Scientist: The target is an amino acid ABC transporter substrate-binding protein from Chitinimonas: MPCHRPAMRLSLSLSFLLLLPAHALAEPSIIKLYTEELPPYNTLLPDGRIGGSATQKVEAILKDAKLSHTLELTSWARAFGLARIQANSCVYSTARTPEREAQFKWIGELARIDGVLFALADRPRNSPATMEAAMGTRIGGYHSSASALYMVKKGYNVIMSANHDISLKNLLAGRLDFWLASRTTGQLLIDKQGVNGKVVPVIPVLNLELYLACNAAMEPAQIQRLQQSFAQLQADGTLAAIDRQFRE

The starting design is a 65-residue minibinder: MEDEDEDEESSEELLERVLELFVEIMENGDPAALEELRRLLKARGPEYIRIVAFLADFYAQEKRF

In silico complex, binder last:
């Protein structure tokens, strides 16, 4: 038996290529997705699944990109921190800010928060005109609203209601100082109830653009696939159709 | 193969342990988590600079809004 086969080194090189399992070549790493409770964008549903408009968009994007994922809803600090640590992870419904720009690769815009305090047009002249001055006032909020949840966390007195109709009626009756709604939802209901000129937007609460934020070390090819899938689903109307199912 | 993986804690694994303790302290005020974080920082010597840098950067960046 010859101790030195002339093709041994070449055979080892071909054997390395032939020994690579088809699994490893065909299946990319699983992307770990994290988010928080931020209705209507992401929320824990009664059946235990994670739902919301941003969740549906992110899942559609990953499906189109043919990328497998896990999904966990947890506290913002944990979700954000894990996405900063784990190379194969993303946190979604993430505000894109100059401080965060270099920390992530960004796919989006998934959504925009545009929360406003509405009030009676004929309110007293010394009524609060800033967020700071509105501390301690009676604010009607919708229990499935990101802006309402945000204001509760900030210590504002938010009186939660099952729907915006209740809060608008309470505002008109003088039982609330403010009504918290998205600019679009608020105006639609004002129009529907015939109270234009009586109920007006007064104080902006939030105006944020929300993204899928992926770890800066995530493989560039995966980022490119996610960005391409977002662009395609945006262009074909899939993402807009999702938005039509949800209101803040 | 598994033994070698268990013998070498990655920077990712270390920072995940730090994150979990930090979150528990911030959200629940858990004194056991605070004491465990103190113990981890003492035990890590040269690694503590990486942990401190992560916590400082995380604290500056994690604000929801």
């Amino acid at each position: 038996m010859p101790c030195h086969r002339p093709a041994m080194r070449l055979s080892l090189s071909l054997s390395f290529l032939l020994l690579l399992p088809a699994h490893a070549l065909a299946e990319p790493s699983i992307i770990k997705l994290y988010t928080e409770e931020l209705p209507p964008y992401n929320t824990l549903l009664p059946d235990g699944r994670i739902g919301g408009s941003a969740t549906q968009k992110v899942e559609a994007i990953l499906k189109d990109a043919k990328l497998s994922h896990t999904l966990e809803l947890t506290s913002w600090a944990r979700a954000f921190g894990l996405a900063r640590i784990q190379a194969n992870s993303c946190v979604y419904s993430t505000a894109r800010t100059p401080e965060r720009e270099a920390q992530f690769k960004w796919i989006g815009e998934l959504a925009r928060i545009d929360g406003v305090l509405f009030a009676l047009a004929d309110r007293p002249r010394n009524s609060p005109a800033t967020m700071e001055a509105a501390m301690g006032t009676r604010i009607g909020g919708y229990h499935s609203s990101a802006s309402a949840l945000y204001m509760v966390k900030k210590g504002y007195n938010v009186i939660m209601s099952a729907n915006h109709d209740i809060s608008l009626k309470n505002l008109l009756a003088g039982r609330l100082d403010f009504w918290l709604a998205s600019r679009t939802t608020g105006q639609l209901l004002i129009d529907k109830q015939g109270v234009n000129g009586k109920v007006v937007p007064v104080i902006p609460v939030l105006n944020l653009e929300l993204y899928l934020a992926c770890n800066a070390a995530m493989e560039p090819a995966q980022i490119q696939r996610l960005q391409q899938s977002f662009a395609q689903l945006q262009a074909d109307g899939t993402l807009a159709a999702i938005d039509r199912q949800f209101r803040e | 193969m598994e033994d070698e993986d268990e013998d070498e804690e990655s920077s990712e694994e270390l920072l995940e342990r730090v994150l979990e303790l930090f979150v528990e302290i911030m959200e629940n005020g858990d004194p056991a988590a605070l004491e465990e974080l103190r113990r981890l920082l003492k035990a890590r010597g040269p690694e503590y600079i990486r942990i401190v840098a992560f916590l400082a950067d995380f604290y500056a960046q994690e604000k929801r809004f």

How does it sit?

Colleague: All the structures and outcomes here are computed, not measured. The binder's first and third helices lie against the target helix running from Trp76 to Ile85. Binder Leu15, Leu19, Val23, Phe54 and Phe58 make nonpolar contacts there, while Glu20 and Asp57 form salt bridges with target Arg78 and Arg84. The binder's tail, ending in Phe65, reaches target Tyr150, Leu206 and Leu208.

Scientist: Binder Leu15 rests on target Ile85. What does valine in place of Leu15 do?

Colleague: Predicted binding is reduced, and the mutant has no reliable placement on the target. Valine may be too short to reach Ile85.

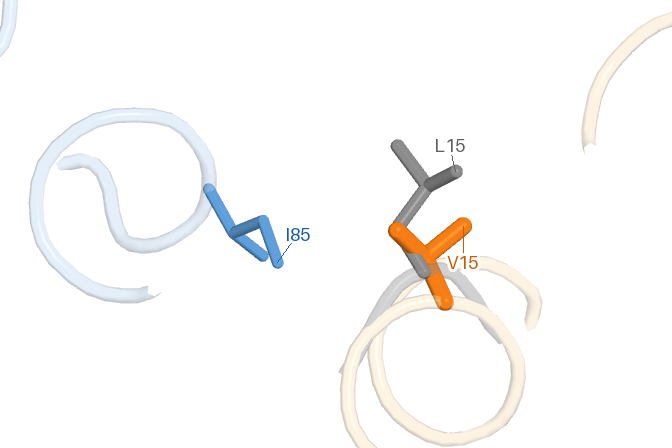
Valine in place of Leu15 near target Ile85, with the old side chain gray, the new one orange and target residues blue. Only one of the repeated predictions is pictured each time, with dashes for its possible hydrogen bonds; the text follows the consensus of the predictions, so the two can differ.

Scientist: And isoleucine in place of Glu16, which touches target Ile85 and hydrogen-bonds to Gln86?

Colleague: The modelled interface improves, and this mutant becomes the parent sequence. Ile16 gives up the hydrogen bond but contacts Leu82 as well as Ile85 and Gln86, while binder Glu12 slips off Ile85. A hydrocarbon side chain probably suits this greasy patch better than a charge.

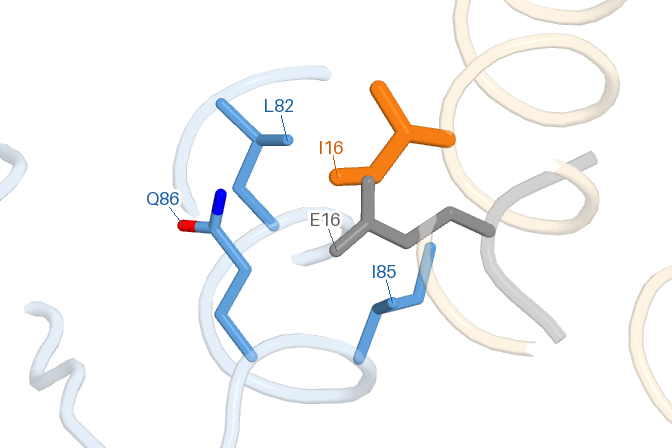
Isoleucine in place of Glu16, with target Leu82, Ile85 and Gln86.

Scientist: Gln61 lies against target Phe80, and its backbone hydrogen-bonds to Arg100. What about arginine in place of Gln61?

Colleague: That is strongly disfavored by the calculation, and no dependable pose emerges. A long, positive side chain may be unwelcome near target Arg84 and Arg100.

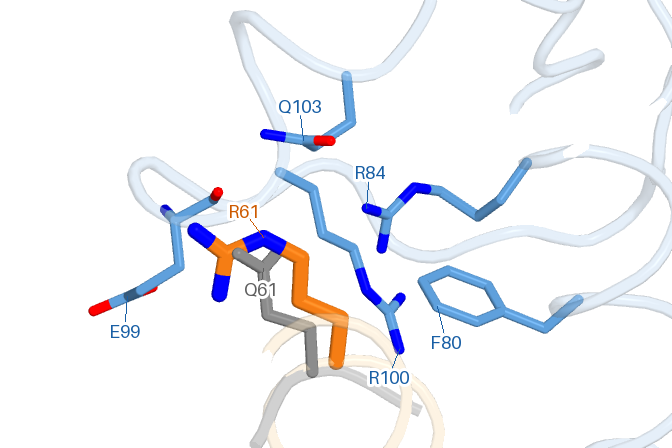
Arginine in place of Gln61, overlaid on the parent's pose, with target Phe80, Arg84, Glu99, Arg100 and Gln103.

Scientist: In the tail, Arg64 touches target Trp76, pairs with Glu36 and hydrogen-bonds to the backbone of Ser93, while Phe65 meets Tyr150. Suppose we have glutamine in place of Arg64 and tryptophan in place of Phe65?

Colleague: The mutant is predicted to bind far worse. Neither new residue keeps a consistent hold on the target, though binder Glu12 regains Ile85. Glutamine cannot form the salt bridge and tryptophan may be too bulky, but their effects can't be separated.

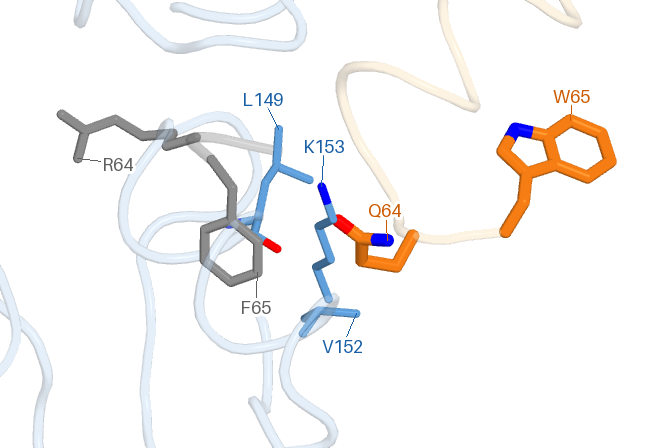
Glutamine in place of Arg64 and tryptophan in place of Phe65, with the parent overlaid on the new pose, near target Leu149, Val152 and Lys153.

Scientist: Val23 sits against target Ala77 and Arg78. How does isoleucine in place of Val23 fare?

Colleague: Predicted binding is essentially unchanged, so the parent sequence stays. Ile23 touches the same residues. Binder Asp57 gains a hydrogen bond to target Gln103, while Glu27 loses its bond to Ser75 and Glu20 packs less against Arg78. There seems to be room for one more carbon.

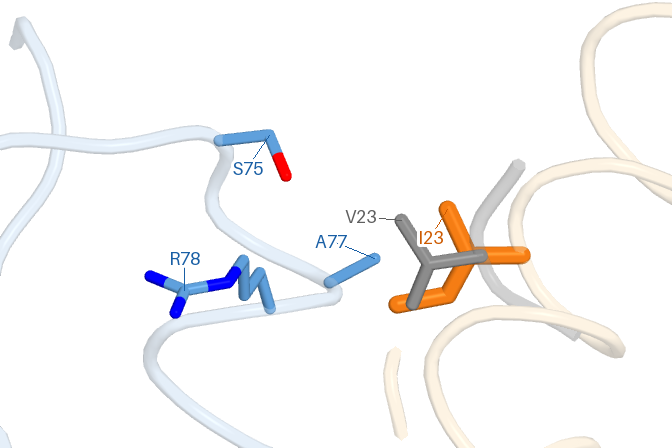
Isoleucine in place of Val23, with target Ser75, Ala77 and Arg78.

Scientist: And phenylalanine in place of Val23, at that same spot?

Colleague: The modelled interface deteriorates sharply, leaving the binder's position uncertain. A rigid ring probably exceeds the space beside Ala77 and Arg78.

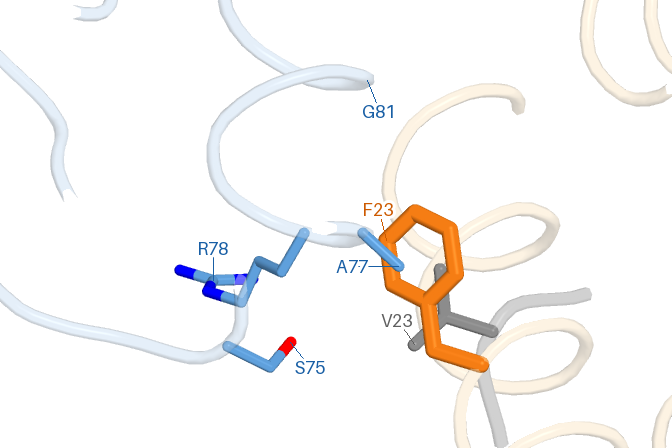
Phenylalanine in place of Val23, with target Ser75, Ala77, Arg78 and Gly81.

Scientist: Leu19 covers target Gly81, Leu82 and Ile85, and Glu20 lies along Arg78 in a salt bridge. What of isoleucine in place of Leu19 with aspartate in place of Glu20?

Colleague: The pair is predicted to impair binding. Ile19 adds a contact with Arg78, and Asp20 keeps the salt bridge. Elsewhere, binder Glu12 and Phe54 gain contacts, but Ile16 leaves target Ile85 and Gln86, and Asp57 loses its salt bridge to Arg84. Isoleucine branches nearer the backbone and may shift the helix, though neither edit is isolated.

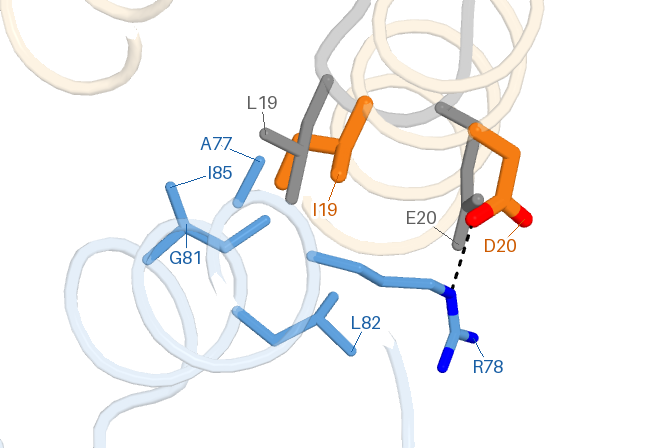
Isoleucine in place of Leu19 and aspartate in place of Glu20, with target Ala77, Arg78, Gly81, Leu82 and Ile85.

Scientist: Glu62 touches target Phe80, and its backbone hydrogen-bonds to Trp76. What happens with threonine in place of Glu62, plus alanine in place of Leu19 over the Gly81 patch?

Colleague: Predicted binding is greatly reduced, with no trustworthy pose. Both side chains shrink, so either could leave a gap against the target helix.

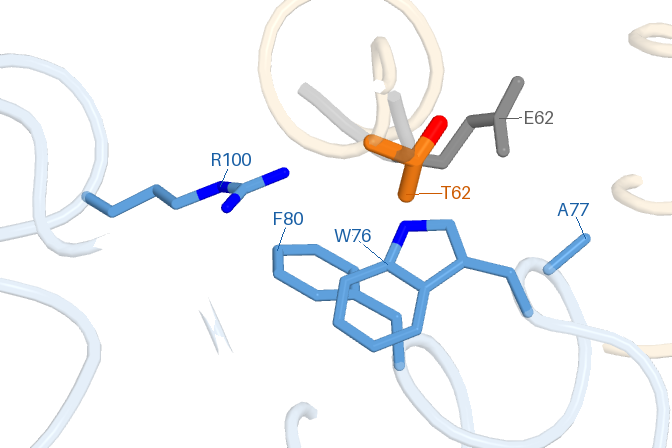
Threonine in place of Glu62, with target Trp76, Ala77, Phe80 and Arg100.

Scientist: Glu12 touches target Gln86, and Glu27 hydrogen-bonds to Ser75. How about lysine in place of Glu12 and lysine in place of Glu27?

Colleague: This mutant is heavily disfavored by the calculation and finds no convincing placement. Reversing both charges may be costly facing a helix that carries Arg78 and Arg84, but either edit could be responsible.

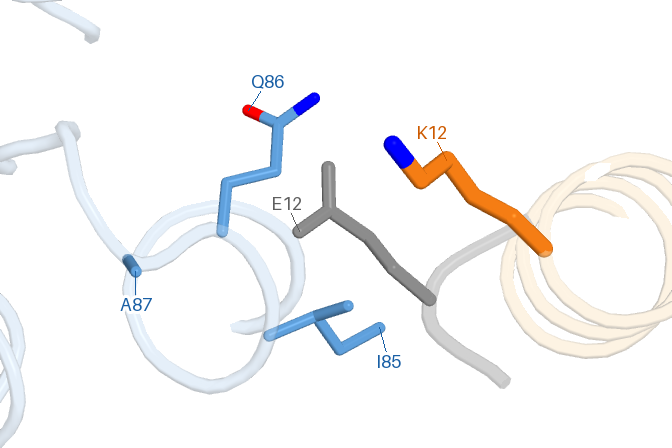
Lysine in place of Glu12, overlaid on the parent's pose, with target Ile85, Gln86 and Ala87.

Scientist: What about tyrosine in place of Glu62, the residue beside target Trp76 and Phe80?

Colleague: It is predicted to bind better and becomes the parent sequence. Tyr62 keeps the contacts with Trp76 and Phe80, reaches Ala77, and adds a hydrogen bond from its backbone to Arg100. Its ring likely covers this nonpolar, aromatic surface better than glutamate does.

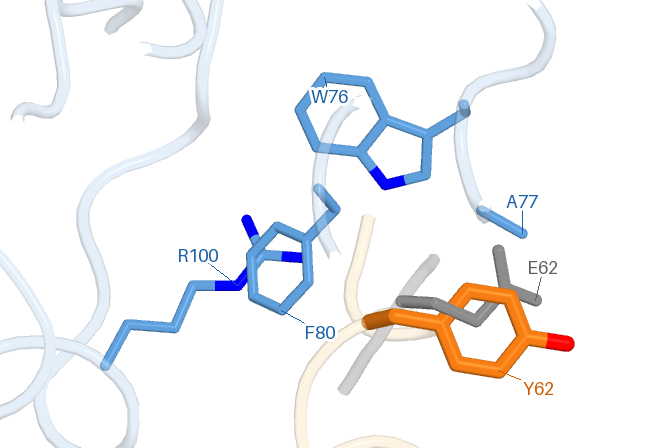
Tyrosine in place of Glu62, with target Trp76, Ala77, Phe80 and Arg100.

Scientist: Glu20 still pairs with target Arg78, and Val23 touches Ala77 and Arg78. What if we combine aspartate in place of Glu20 with isoleucine in place of Val23?

Colleague: Predicted binding is improved, and both edits enter the parent sequence. Asp20 holds the salt bridge with less packing, and Ile23 keeps valine's partners. Binder Glu12 regains target Ile85, while Glu27 loses Ser75. These contacts don't clearly explain the gain. Ile23 alone was neutral before Tyr62 arrived, and Asp20 has no mutant of its own, so neither can take the credit.

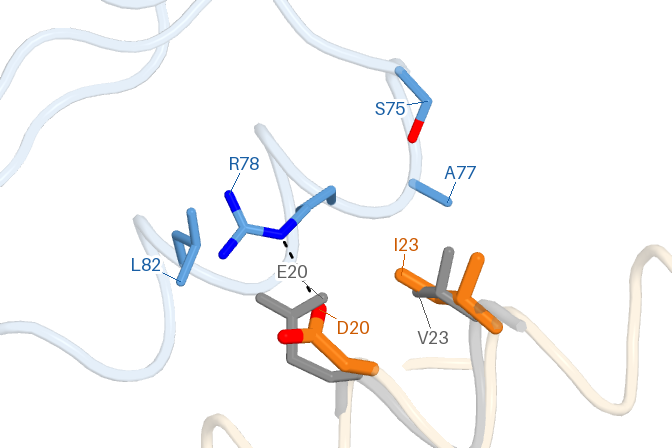
Aspartate in place of Glu20 and isoleucine in place of Val23, with target Ser75, Ala77, Arg78 and Leu82.

Scientist: Gly45 is in a binder loop and makes no lasting target contact. What does proline in place of Gly45 do?

Colleague: Predicted binding is about the same, and the edit isn't kept. Pro45 also stays clear of the target, which probably explains the indifference. Binder Gln61 picks up target Gln103, while Phe65 loses Ile113.

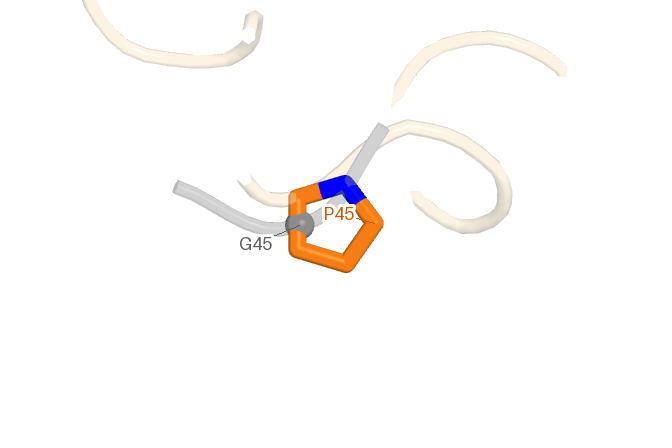
Proline in place of Gly45, with no target residue close enough to show.

Scientist: Glu12 now touches target Ile85 and Gln86, and Phe65 sits among Ile113, Tyr150, Leu206 and Leu208. What about leucine in place of Glu12 and leucine in place of Phe65?

Colleague: The modelled interface deteriorates greatly. Leu12 keeps only Ile85, and Leu65 only Tyr150 and Leu206. Binder Ile16 also loses Gln86, and Arg64 its bond to Ser93. Leucine may underfill the ring's pocket, though the edit at position 12 could contribute.

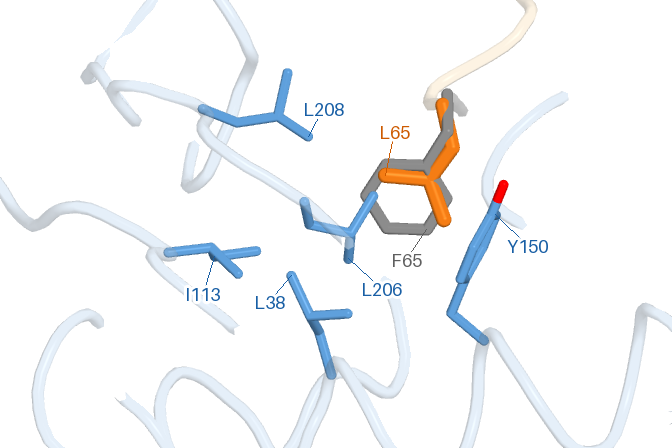
Leucine in place of Phe65, with target Leu38, Ile113, Tyr150, Leu206 and Leu208.

Scientist: Take glutamate in place of Phe65 in that pocket, with alanine in place of Leu19 over target Gly81, Leu82 and Ile85. What then?

Colleague: Together they are predicted to impair binding severely, and the pose becomes unreliable. One edit offers a charge to a nonpolar pocket and the other trims a central side chain, so both are plausible causes.

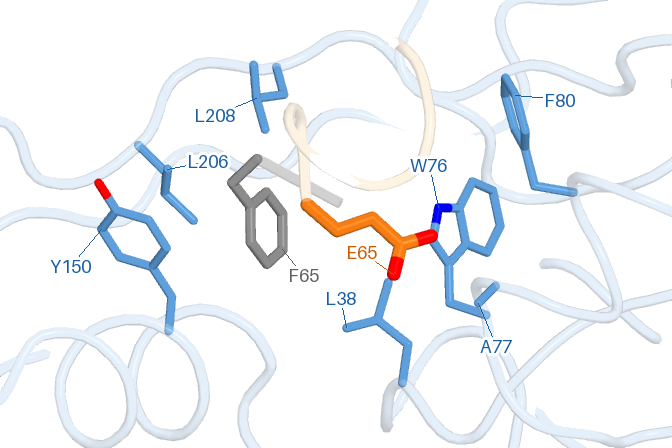
Glutamate in place of Phe65, overlaid on the parent's pose, with target residues including Leu38, Tyr150, Leu206 and Leu208.

Scientist: And glutamine in place of Leu19, on that same patch, with serine in place of Tyr62, which covers target Ala77 and Phe80?

Colleague: The mutant is predicted to bind much worse. Gln19 loses Leu82, and Ser62 loses Ala77 and the backbone bond to Arg100. In the tail, Arg64 lets go of target Ser93, and Phe65 of Ile113. Both edits remove nonpolar surface, which probably loosens the fit, but their shares are unknown.

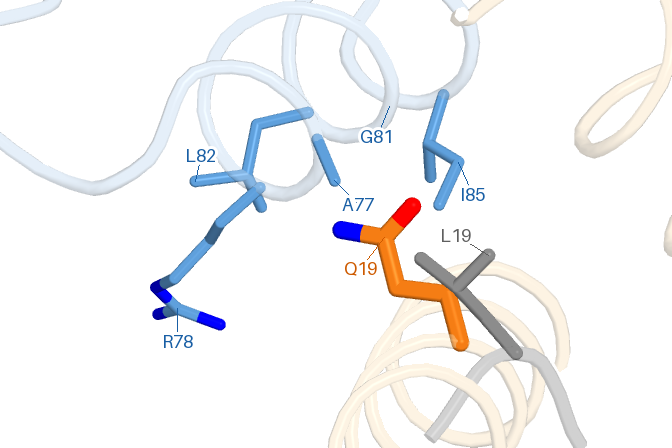
Glutamine in place of Leu19, with target Ala77, Arg78, Gly81, Leu82 and Ile85.

Scientist: Which design comes out best overall?

Colleague: The one carrying Ile16, Asp20, Ile23 and Tyr62. Its modelled interface is confident, and it is predicted to bind far better than the start. Its sequence is: MEDEDEDEESSEELLIRVLDLFIEIMENGDPAALEELRRLLKARGPEYIRIVAFLADFYAQYKRF

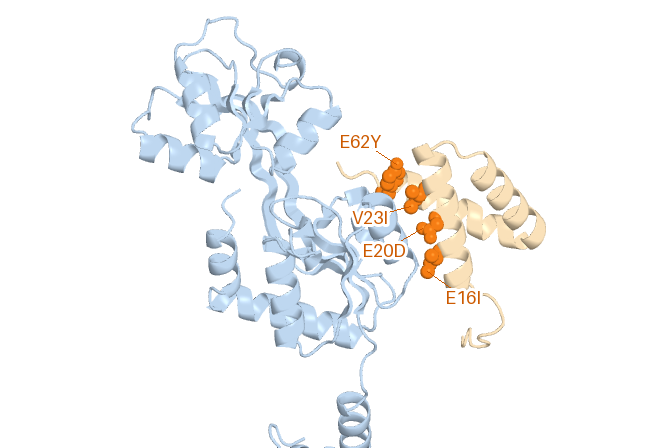
The final complex, with the target pale blue, the binder pale orange and the side chains that differ from the start as orange spheres.

Scientist: So what does this target want from a binder?

Colleague: The predictions favor nonpolar cover along the target helix. That means binder Leu15, Ile16 and Leu19 around target Leu82 and Ile85, valine or isoleucine at position 23 beside Ala77, and tyrosine at 62 against Phe80. Phe54 and Phe58 complete that surface, though no mutant tests them. The favored design also pairs acids at 20 and 57 with target Arg78 and Arg84, and anchors its tail with Arg64 at Glu36 and Phe65 in the Tyr150 pocket.

The predictions argue against valine at binder position 15, phenylalanine at 23 and arginine at 61. Less certainly, since those edits come in pairs, they discourage replacing Leu19, Arg64 or Phe65, putting a small residue at 62, or making positions 12 and 27 positive.